Mutating an antibody against translation initiation factor IF-1

A tyrosine on a loop of the target stands out at this site, touched by both chains of the starting antibody. The target is translation initiation factor IF-1 from the Patescibacteria group, and the binder is an antibody Fv of 230 residues.

Target sequence: MLNNNDNLIIVGEVMENLPNTMFRVKIGDSQNTVLCYLSGKMRKHFIKIIPGDKVKIEITPYDKYRGRIIYRM

Starting design: VH: QVQLQQPGADLVRPGVSVKLSCKASGYTSTLTLFNWVKQRPGQGLEWIGMILLSQGIFRLSQKFKDKATLTVDKSSSTAYMQLSSPTSEDSAVYYCARSELFDLGMRYWGQGTLVTVSA VL: DIVLTQSPASLTVSLGQRATISCRASKSVYRGGNNWLEWYQQKPGQPPKLLIYRATTLQSGIPARFSGSGSRTDFTLTINPVEADDVATYYCQQTRETPMTFGGGTKLEIK

Predicted complex (target, then binder):
């Protein structure tokens, strides 16, 4: 059985909106940011994201460049 | 300089839970992962699990899911591992080791805590 | 779980010669553009020390006589030339998936 739990769901803060419905999301209190896109569910429901929003993002240790926003808190 | 401070030894009665600590000094980041590794005398290394300092999210080897509980205190940069219901099979050196969320090699290691479970 | 099989279990070499240690994974450790395999050195009474990460990258402060090679399932740690300070046990570890398992270790001795 492959490790299906290697995706992590963590809390981040949206720092900036970027072209093509992308977002720079800060992880924790650090300067570390991840480029994130909306989940298909959030896009389908027209969820609006602005700087300062707290979000849950899905990331993997194996892709440091991208994450997926799955929930606006 | 990054250092991981662990108590050197802990003598434990069977069945009495013990909580091991690992305090990071020096630089830590929100990407810091604390790993726990078991080594019985004369034996190899066994990965127990890891926990993300910033948010307490953890992954645990299934072998240890009823034995070990991982926690962190973010304000003190300290990781904890509680061993429940210790038996002689839990007598070992327990290392904490630090990796990063996107760089999983364990670059910094504590000196280990020797846990001895008395008969 | 990914099983890592190291060979040989012990190795005796002459000072100044080449030592080669093998680690074979039961499943490819290639993921996201990297081979997630690490090498550690452990001397008695000490914690392990990271030598090589992501199969081939030398950790800062480790002498260049240590090198890693291989991909996917077959990996090699090479020590060339072997020096007296290299007497230790060497472990591979995969970090491609949890549990992040170790190999059984290879003891290196100098004759």
């Amino acid at each position: 059985m492959l490790n299906n739990n290697d995706n992590l769901i963590i809390v981040g803060e949206v720092m900036e909106n970027l072209p093509n419905t992308m977002f720079r999301v800060k992880i924790g209190d650090s300067q570390n940011t991840v480029l994130c896109y909306l989940s298909g569910k959030m896009r389908k429901h027209f969820i609006k994201i602005i700087p300062g929003d707290k979000v849950k993002i899905e990331i993997t240790p194996y892709d440091k460049y991208r994450g997926r926003i799955i929930y606006r808190m | 300089q990054v250092q991981l401070q662990q108590p050197g030894a802990d003598l434990v009665r069977p069945g009495v839970s013990v909580k091991l600590s690992c305090k990071a000094s020096g630089y830590t980041s929100t990407l810091t992962l604390f790993n726990w590794v078991k080594q019985r005398p004369g034996q190899g290394l066994e990965w127990i699990g890891m926990i993300l300092l910033s948010q307490g999210i953890f992954r645990l080897s299934q072998k240890f899911k009823d034995k070990a509980t991982l926690t962190v205190d973010k304000s003190s940069s300290t990781a904890y591992m509680q061993l429940s219901s210790p038996t002689s099979e839990d007598s070992a050196v327990y290392y904490c080791a630090r990796s990063e969320l996107f760089d999983l090699g364990m670059r910094y290691w504590g000196q280990g805590t020797l846990v001895t479970v008395s008969a | 779980d990914i099983v890592l099989t190291q060979s040989p279990a012990s190795l005796t070499v002459s000072l100044g010669q080449r030592a080669t240690i093998s680690c074979r994974a039961s499943k490819s450790v290639y993921r996201g553009g990297n081979n997630w395999l690490e090498w550690y050195q452990q001397k008695p009474g000490q914690p392990p020390k990271l030598l090589i990460y992501r199969a081939t990258t030398l950790q800062s402060g480790i002498p260049a006589r240590f090198s890693g090679s291989g991909s996917r399932t077959d990996f090699t740690l090479t020590i060339n030339p072997v020096e007296a300070d290299d007497v230790a046990t060497y472990y591979c570890q995969q970090t491609r998936e949890t549990p992040m398992t170790f190999g059984g270790g290879t003891k290196l001795e100098i004759k």

Every structure and outcome here is a computed view of the interface, not a laboratory measurement. Binder residues are marked VH or VL, and unmarked residues, such as that tyrosine, Tyr62, belong to the target. Numbering runs sequentially along each chain and follows no antibody scheme. Each trial is made on the best design so far and compared with it.

1. Q: How would you describe the predicted impact of VL Arg31→Ile and VL Arg96→Tyr on binding? A: Negative, most likely, so the starting design stays. VL Arg31 forms a salt bridge with Asp6 and rests against Tyr62, whereas isoleucine touches only Pro61. VL position 96 trades its backbone hydrogen bond to Tyr62 for one to Asn3. The pose shifts, and VH Phe102 and VH Leu104 leave Pro61. The lost charge pair is a plausible cause, though neither mutation is tested alone.

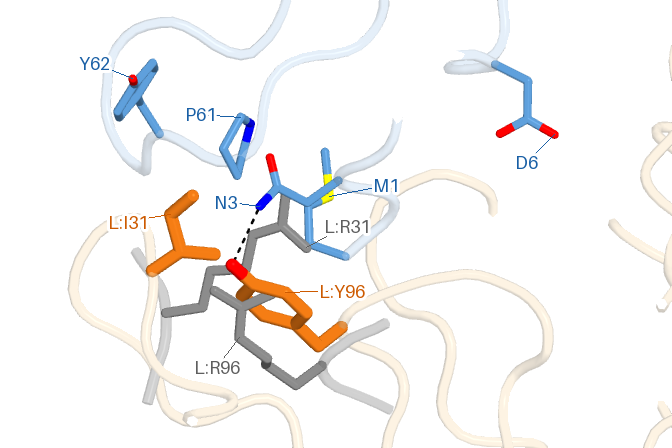
VL Arg31→Ile and VL Arg96→Tyr, with old side chains in gray, new ones in orange, and target residues including Asn3, Asp6, Pro61 and Tyr62 in blue. Throughout, dashed lines are the polar contacts of just the one model drawn; only those that persist from model to model count as bonds in the text.

2. Q: True or false: VH Arg59→Tyr with VH Phe102→Asp weakens predicted binding. A: True, it becomes far weaker. VH Arg59 starts out hydrogen-bonded to the Asn7 backbone, and VH Phe102 lies against Ile59, Pro61, Asp63 and Lys64. The variant cannot be placed reliably, so its contacts are unknown. A carboxylate probably suits this partly nonpolar patch poorly.

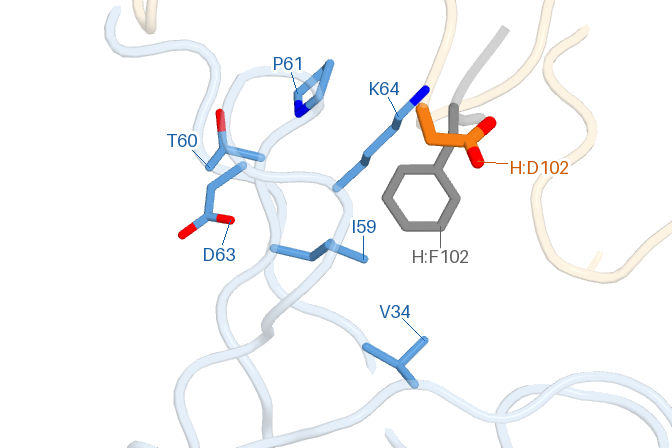
VH Phe102→Asp, with target Ile59, Pro61, Asp63 and Lys64.

3. Q: VH Phe102→Ile and VL Thr98→Pro: keep or toss, binding-wise? A: Toss; predicted binding worsens greatly. No dependable pose emerges. Isoleucine remains nonpolar but lacks the flat ring that meets Ile59 and Pro61. VL Thr98 has no steady target contact, yet proline there could reshape CDR-L3, so either mutation may be responsible.

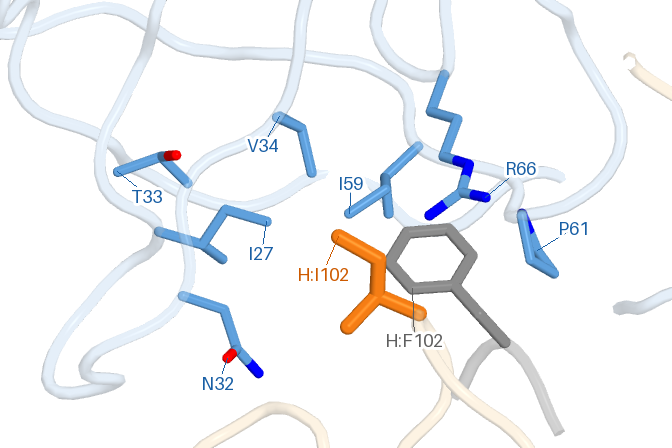
VH Phe102→Ile, with target Val34, Ile59 and Pro61.

4. Q: What impact are VH Thr30→Ser and VL Thr98→Asp expected to have on binding? A: Positive, most likely, and both carry forward. Serine keeps threonine's hydrogen bonds to the Ile27 backbone and target Ser30, while giving up contact with Asp29. VL position 98 still makes no steady contact. Elsewhere, VH Arg59 settles against Asp6 and Leu8 and releases the Asn7 backbone. These small changes do not clearly explain the gain.

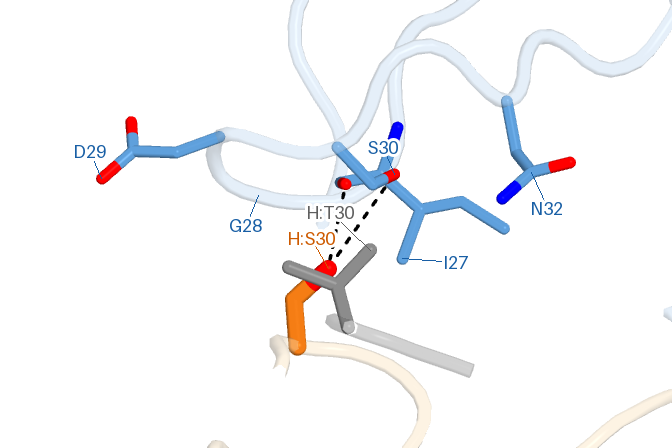
VH Thr30→Ser, with target Ile27, Gly28, Asp29 and Ser30.

5. Q: True or false: VH Arg59→Asp with VL Gly32→Asp makes the antibody a weaker predicted binder. A: True, it becomes much weaker. In the best design so far, VH Arg59 forms a salt bridge with Asp6 and hydrogen-bonds to the backbone of Asn5 and Asp6, while VL Gly32 grazes Tyr62. The variant adopts a different pose, pairing VH Asp59 with Lys64 and VL Asp32 with Arg66. Added negative charge near Asp6 may disfavor the earlier arrangement, and new salt bridges elsewhere need not mean a better interface.

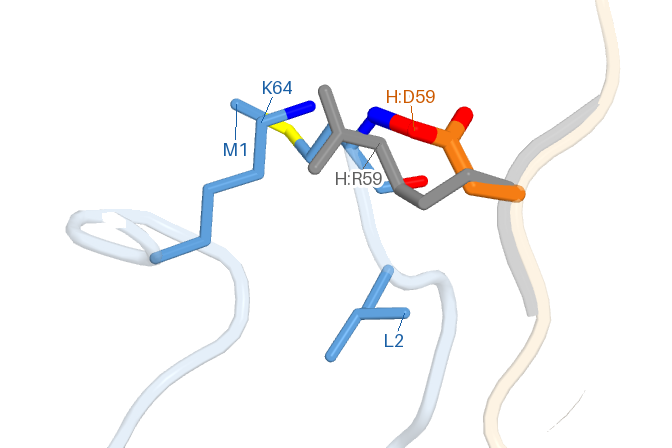
VH Arg59→Asp, with target Met1, Leu2 and Lys64 and the earlier binder overlaid on the variant's pose.

6. Q: VH Leu31→Asn and VH Phe102→Met: keep or toss? A: Toss; modelled binding falls sharply. Beforehand, VH Leu31 touches Ile27 and Asn32, and VH Phe102 reaches Ile27, Val34, Ile59, Pro61 and Lys64. Afterward, the antibody's position is uncertain. A polar amide and a flexible methionine may cover this largely nonpolar surface less well.

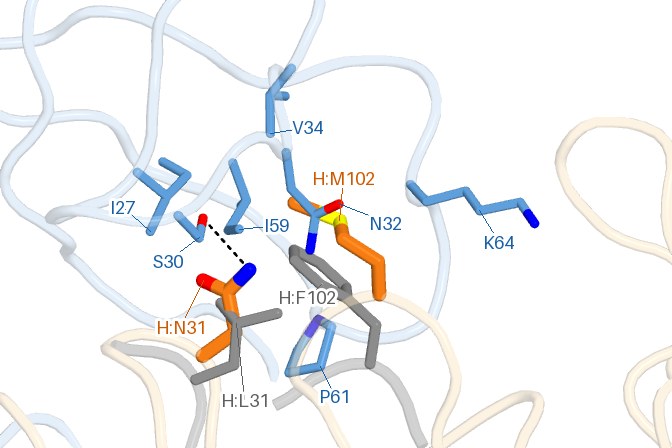
VH Leu31→Asn and VH Phe102→Met, with target Ile27, Asn32, Val34, Ile59 and Pro61.

7. Q: How would you describe the predicted effect of VH Gln55→Tyr and VH Phe102→Leu on binding? A: Strongly negative, most likely. VH Gln55 lies along Ile10 and Val11 and hydrogen-bonds to the Val11 backbone, an arrangement that bulkier tyrosine may not reproduce. Leucine again removes the ring at VH position 102. With no trustworthy pose to inspect, both explanations remain inferences.

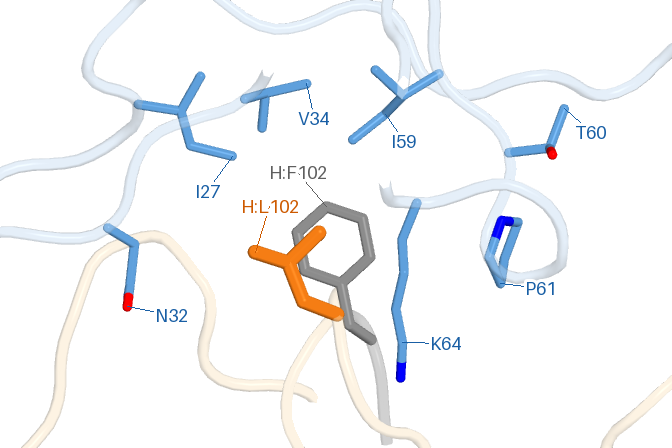
VH Phe102→Leu, with target Ile27, Val34, Ile59 and Pro61.

8. Q: True or false: VH Leu104→Phe with VL Pro99→Tyr is expected to weaken binding. A: True, and by a wide margin. VH Leu104 fits against Pro61 and Tyr62, while VL Pro99 has no lasting target contact. The variant finds no convincing placement. The larger ring might crowd the target loop, or losing proline might loosen CDR-L3.

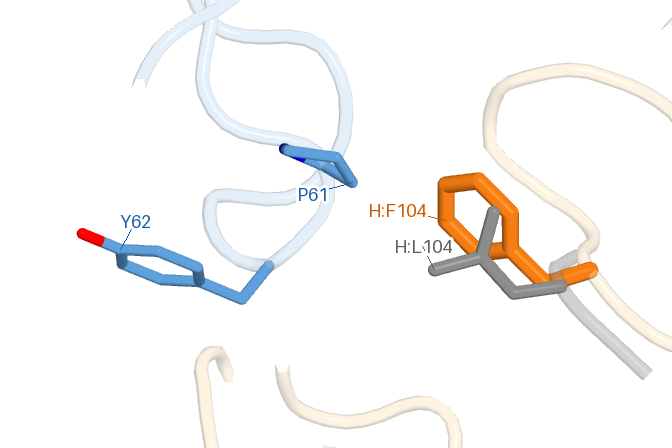
VH Leu104→Phe, with target Pro61 and Tyr62.

9. Q: VH Arg59→Lys and VL Arg96→Lys: keep or toss, binding-wise? A: Toss; predicted binding is far worse. VH Lys59 still touches Asp6 and Leu8 and bonds to the Asn5 backbone, but lacks arginine's salt bridge and hydrogen bond to Asp6. VL Lys96 only brushes Tyr62, without the earlier backbone hydrogen bond. Preserving charge is apparently not enough, and arginine's reach and branched tip may matter.

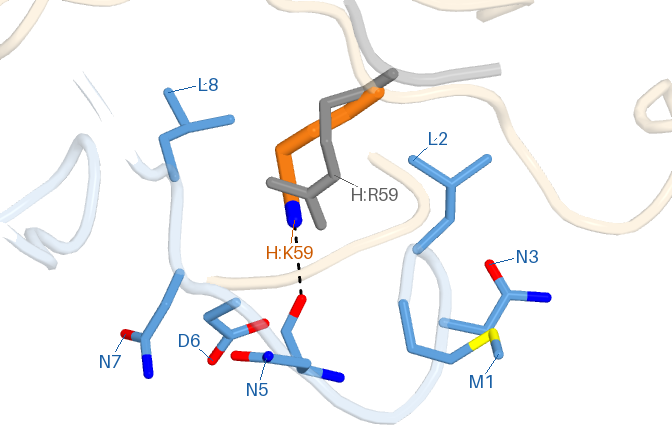
VH Arg59→Lys, with target Asn5, Asp6, Asn7 and Leu8.

10. Q: What is the predicted impact of VH Leu31→Tyr and VL Met100→Lys on binding? A: Positive, most likely, and both join the best design so far. VH Tyr31 retains leucine's contacts with Ile27 and Asn32, adds target Ser30, Val34 and Tyr65, and hydrogen-bonds to the Asn32 backbone. VL Lys100 hydrogen-bonds to Tyr62, which methionine only skimmed. Either could supply the gain, which comes despite VH Ser30 losing its bond to target Ser30.

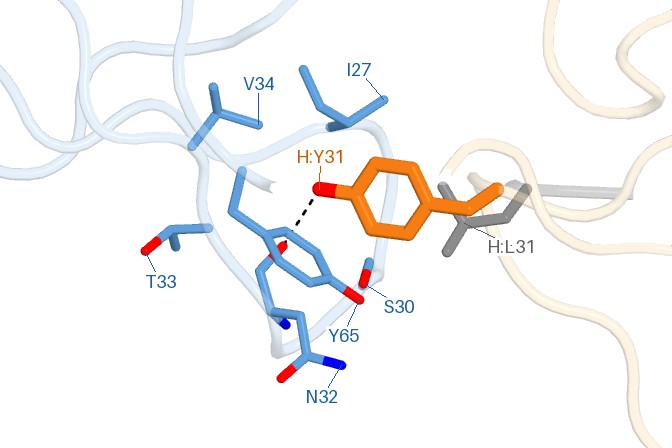
VH Leu31→Tyr, with target Ile27, Ser30, Asn32, Val34 and Tyr65.

11. Q: True or false: VH Tyr31→Glu with VL Arg31→Leu weakens modelled binding. A: True, it becomes far weaker. Glutamate hydrogen-bonds to target Ser30, Asn32 and Tyr65 but gives up the ring's contacts with Ile27 and Val34. VL Leu31 stays against Tyr62 and loses the Asp6 salt bridge. The new hydrogen bonds seem unable to repay the lost nonpolar contact and charge pairing.

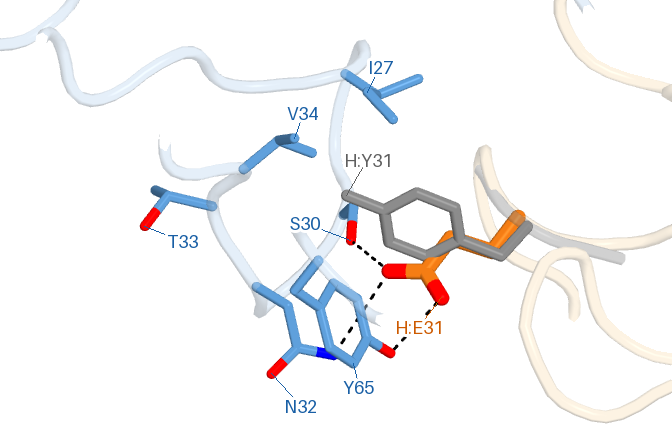
VH Tyr31→Glu, with target Ile27, Ser30, Asn32, Val34 and Tyr65.

12. Q: VH Ser30→Tyr and VH Leu101→Ile: keep or toss? A: Toss; computed binding drops steeply. VH Tyr30 touches Ile27 and Gly28 but lacks serine's hydrogen bond to the Ile27 backbone. VH Ile101 holds on to Ile59 and Pro61 and adds Leu8. Meanwhile VH Tyr31 loses its Asn32 bond and its contacts with target Ser30 and Tyr65, suggesting that a bulky neighbor displaces it.

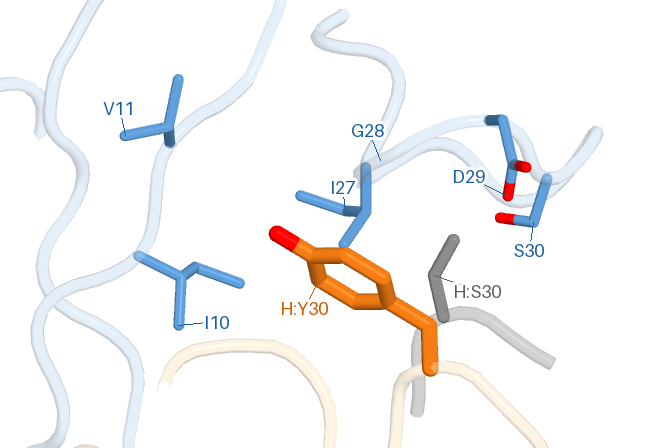
VH Ser30→Tyr, with target Ile27, Gly28, Asp29 and Ser30.

13. Q: How would you describe the expected impact of VH Gln55→Met and VH Phe102→Trp on binding? A: Very negative, most likely. Methionine still lies along Ile10 and Val11 but loses the bond to the Val11 backbone. Tryptophan keeps Pro61, Lys64 and Tyr65, adds Val34 and hydrogen-bonds to the Thr60 backbone. However, VH Tyr31 suffers the same losses as in trial 12. Crowding by the larger ring, the missing glutamine bond, or both may be to blame.

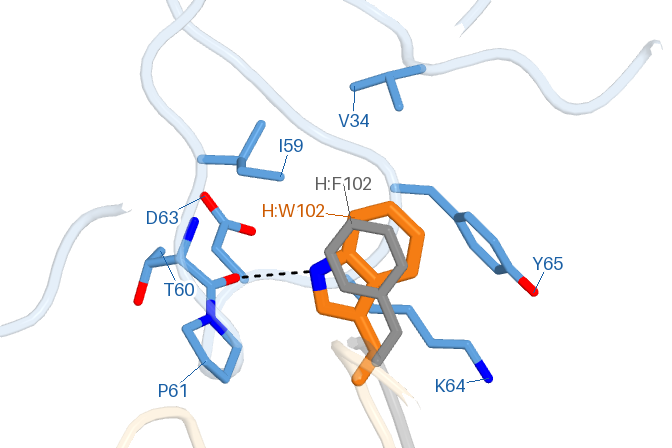
VH Phe102→Trp, with target Val34, Thr60, Pro61, Lys64 and Tyr65.

14. Q: True or false: VH Phe102→Tyr with VL Lys100→Ile gives a weaker predicted binder. A: True, a much weaker one. No reliable bound structure results. Tyrosine adds a hydroxyl where phenylalanine nestles among Thr60, Pro61, Lys64 and Tyr65, perhaps without room or a partner for it. Isoleucine's side chain also cannot supply lysine's hydrogen bond to Tyr62, so the hydroxyl cannot be singled out.

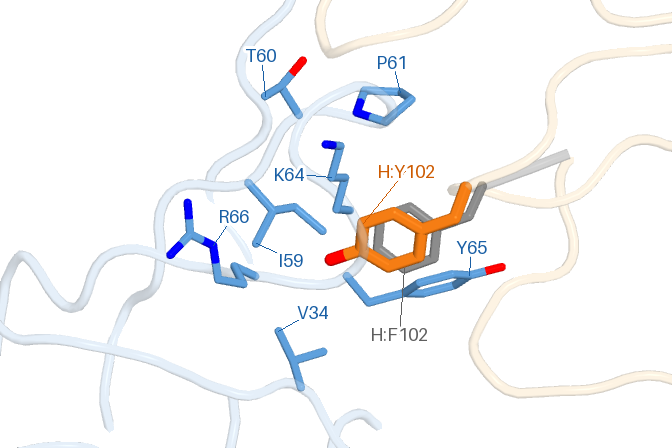
VH Phe102→Tyr, with target Thr60, Pro61, Lys64 and Tyr65.

15. Q: VH Leu53→Phe and VH Ile57→Val: keep or toss, binding-wise? A: Keep both; predicted binding improves. VH Ile57 only grazes Leu8, Ile9 and Ile10, whereas valine sits against Leu8. VH position 53 has no steady target contact before or after. VH Arg59 regains contact with Asp6 and a bond to the Asn7 backbone, and VH Phe102 trades Thr60 for Ile59. CDR-H2 may seat better, though neither mutation can claim the credit alone.

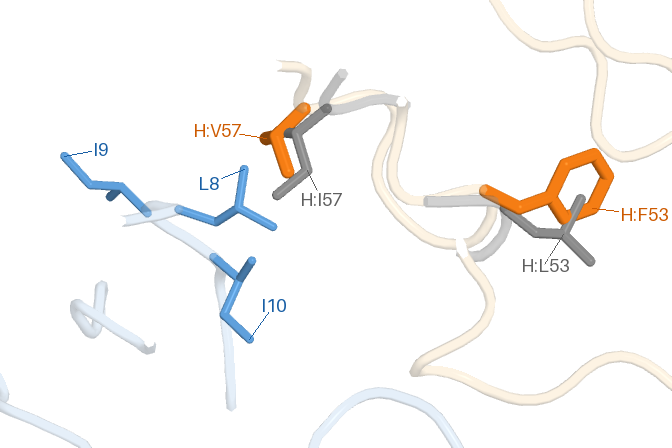
VH Leu53→Phe and VH Ile57→Val, with target Leu8, Ile9 and Ile10.

16. Q: What effect are VH Leu52→Phe and VL Arg96→Trp predicted to have on binding? A: Strongly negative, most likely. Beforehand, VH Leu52 lightly touches Ile10, and the VL Arg96 backbone hydrogen-bonds to Tyr62. The variant's placement is too uncertain for contacts to explain the result. Either large ring could disturb its loop, even where the target contact runs through the backbone.

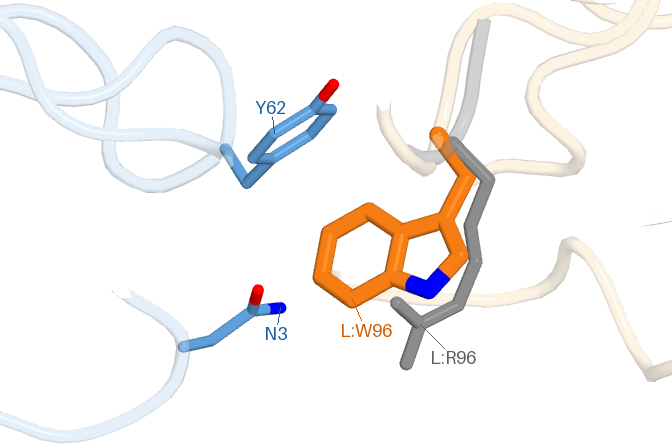
VL Arg96→Trp, with target Asn3 and Tyr62 and the variant overlaid on the earlier design's pose.

17. Q: True or false: VH Val57→Ala with VL Asp98→Pro weakens predicted binding. A: True, it becomes far weaker. Alanine still meets Leu8, and proline rests on Asp6, where aspartate only brushed Asn5 and Asp6. VL Arg31 loses its close packing with Asp6. These changes hardly explain so large a drop, although thinner coverage of Leu8 or a constrained CDR-L3 could contribute.

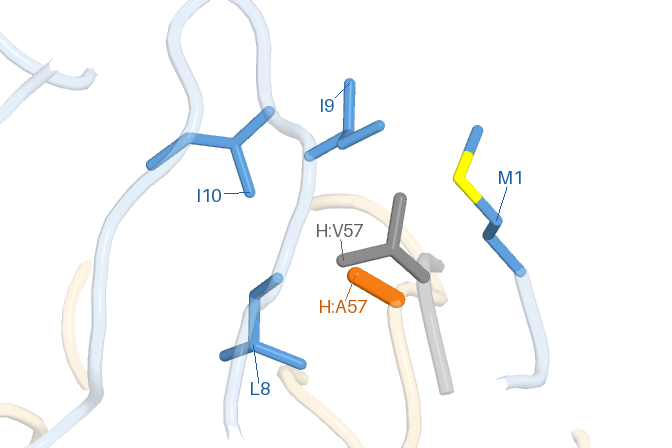
VH Val57→Ala, with target Leu8, Ile9 and Ile10.

The best design overall comes from trial 15 and is predicted to bind far better than the start, with a confidently modelled interface. It carries VH Thr30→Ser, VH Leu31→Tyr, VH Leu53→Phe, VH Ile57→Val, VL Thr98→Asp and VL Met100→Lys.

Final design: VH: QVQLQQPGADLVRPGVSVKLSCKASGYTSSYTLFNWVKQRPGQGLEWIGMILFSQGVFRLSQKFKDKATLTVDKSSSTAYMQLSSPTSEDSAVYYCARSELFDLGMRYWGQGTLVTVSA VL: DIVLTQSPASLTVSLGQRATISCRASKSVYRGGNNWLEWYQQKPGQPPKLLIYRATTLQSGIPARFSGSGSRTDFTLTINPVEADDVATYYCQQTREDPKTFGGGTKLEIK

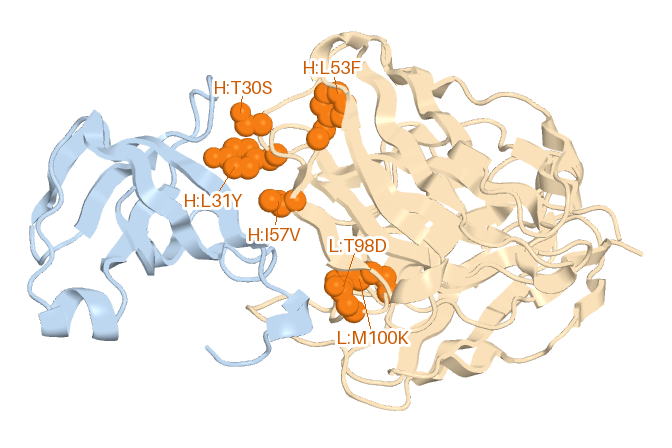
The whole final complex, with the target in pale blue, the binder in pale orange, and side chains that differ from the start as orange spheres.

What does this target want from a binder? Because the mutations come in pairs, preferences at single positions are inferences. The predictions favor surrounding Tyr62, with VH Leu104, VL Trp36 and VL Arg31 against it and hydrogen bonds from VL Lys100 and the backbones of VL Thr95 and VL Arg96. Beside it, Ile59 and Pro61 suit nonpolar VH Leu101 and VH Phe102. Every pair that replaces this phenylalanine fares far worse, even with another aromatic residue.

Around Asp6, the predictions favor arginine at VL position 31 for its salt bridge and at VH position 59 for its bonds to the target backbone. Along the strand from Leu8 to Val11, they favor compact, nonpolar VH Val57 and the hydrogen-bonding amide of VH Gln55. Near Ile27, they favor small, polar VH Ser30 beside VH Tyr31, which covers nonpolar surface and also bonds to the Asn32 backbone.

The predictions argue against replacing those arginines or VH Phe102, adding bulk at VH positions 30, 52 or 104, placing proline at VL position 98, and giving up hydrogen bonds to the target backbone for the sake of a larger side chain.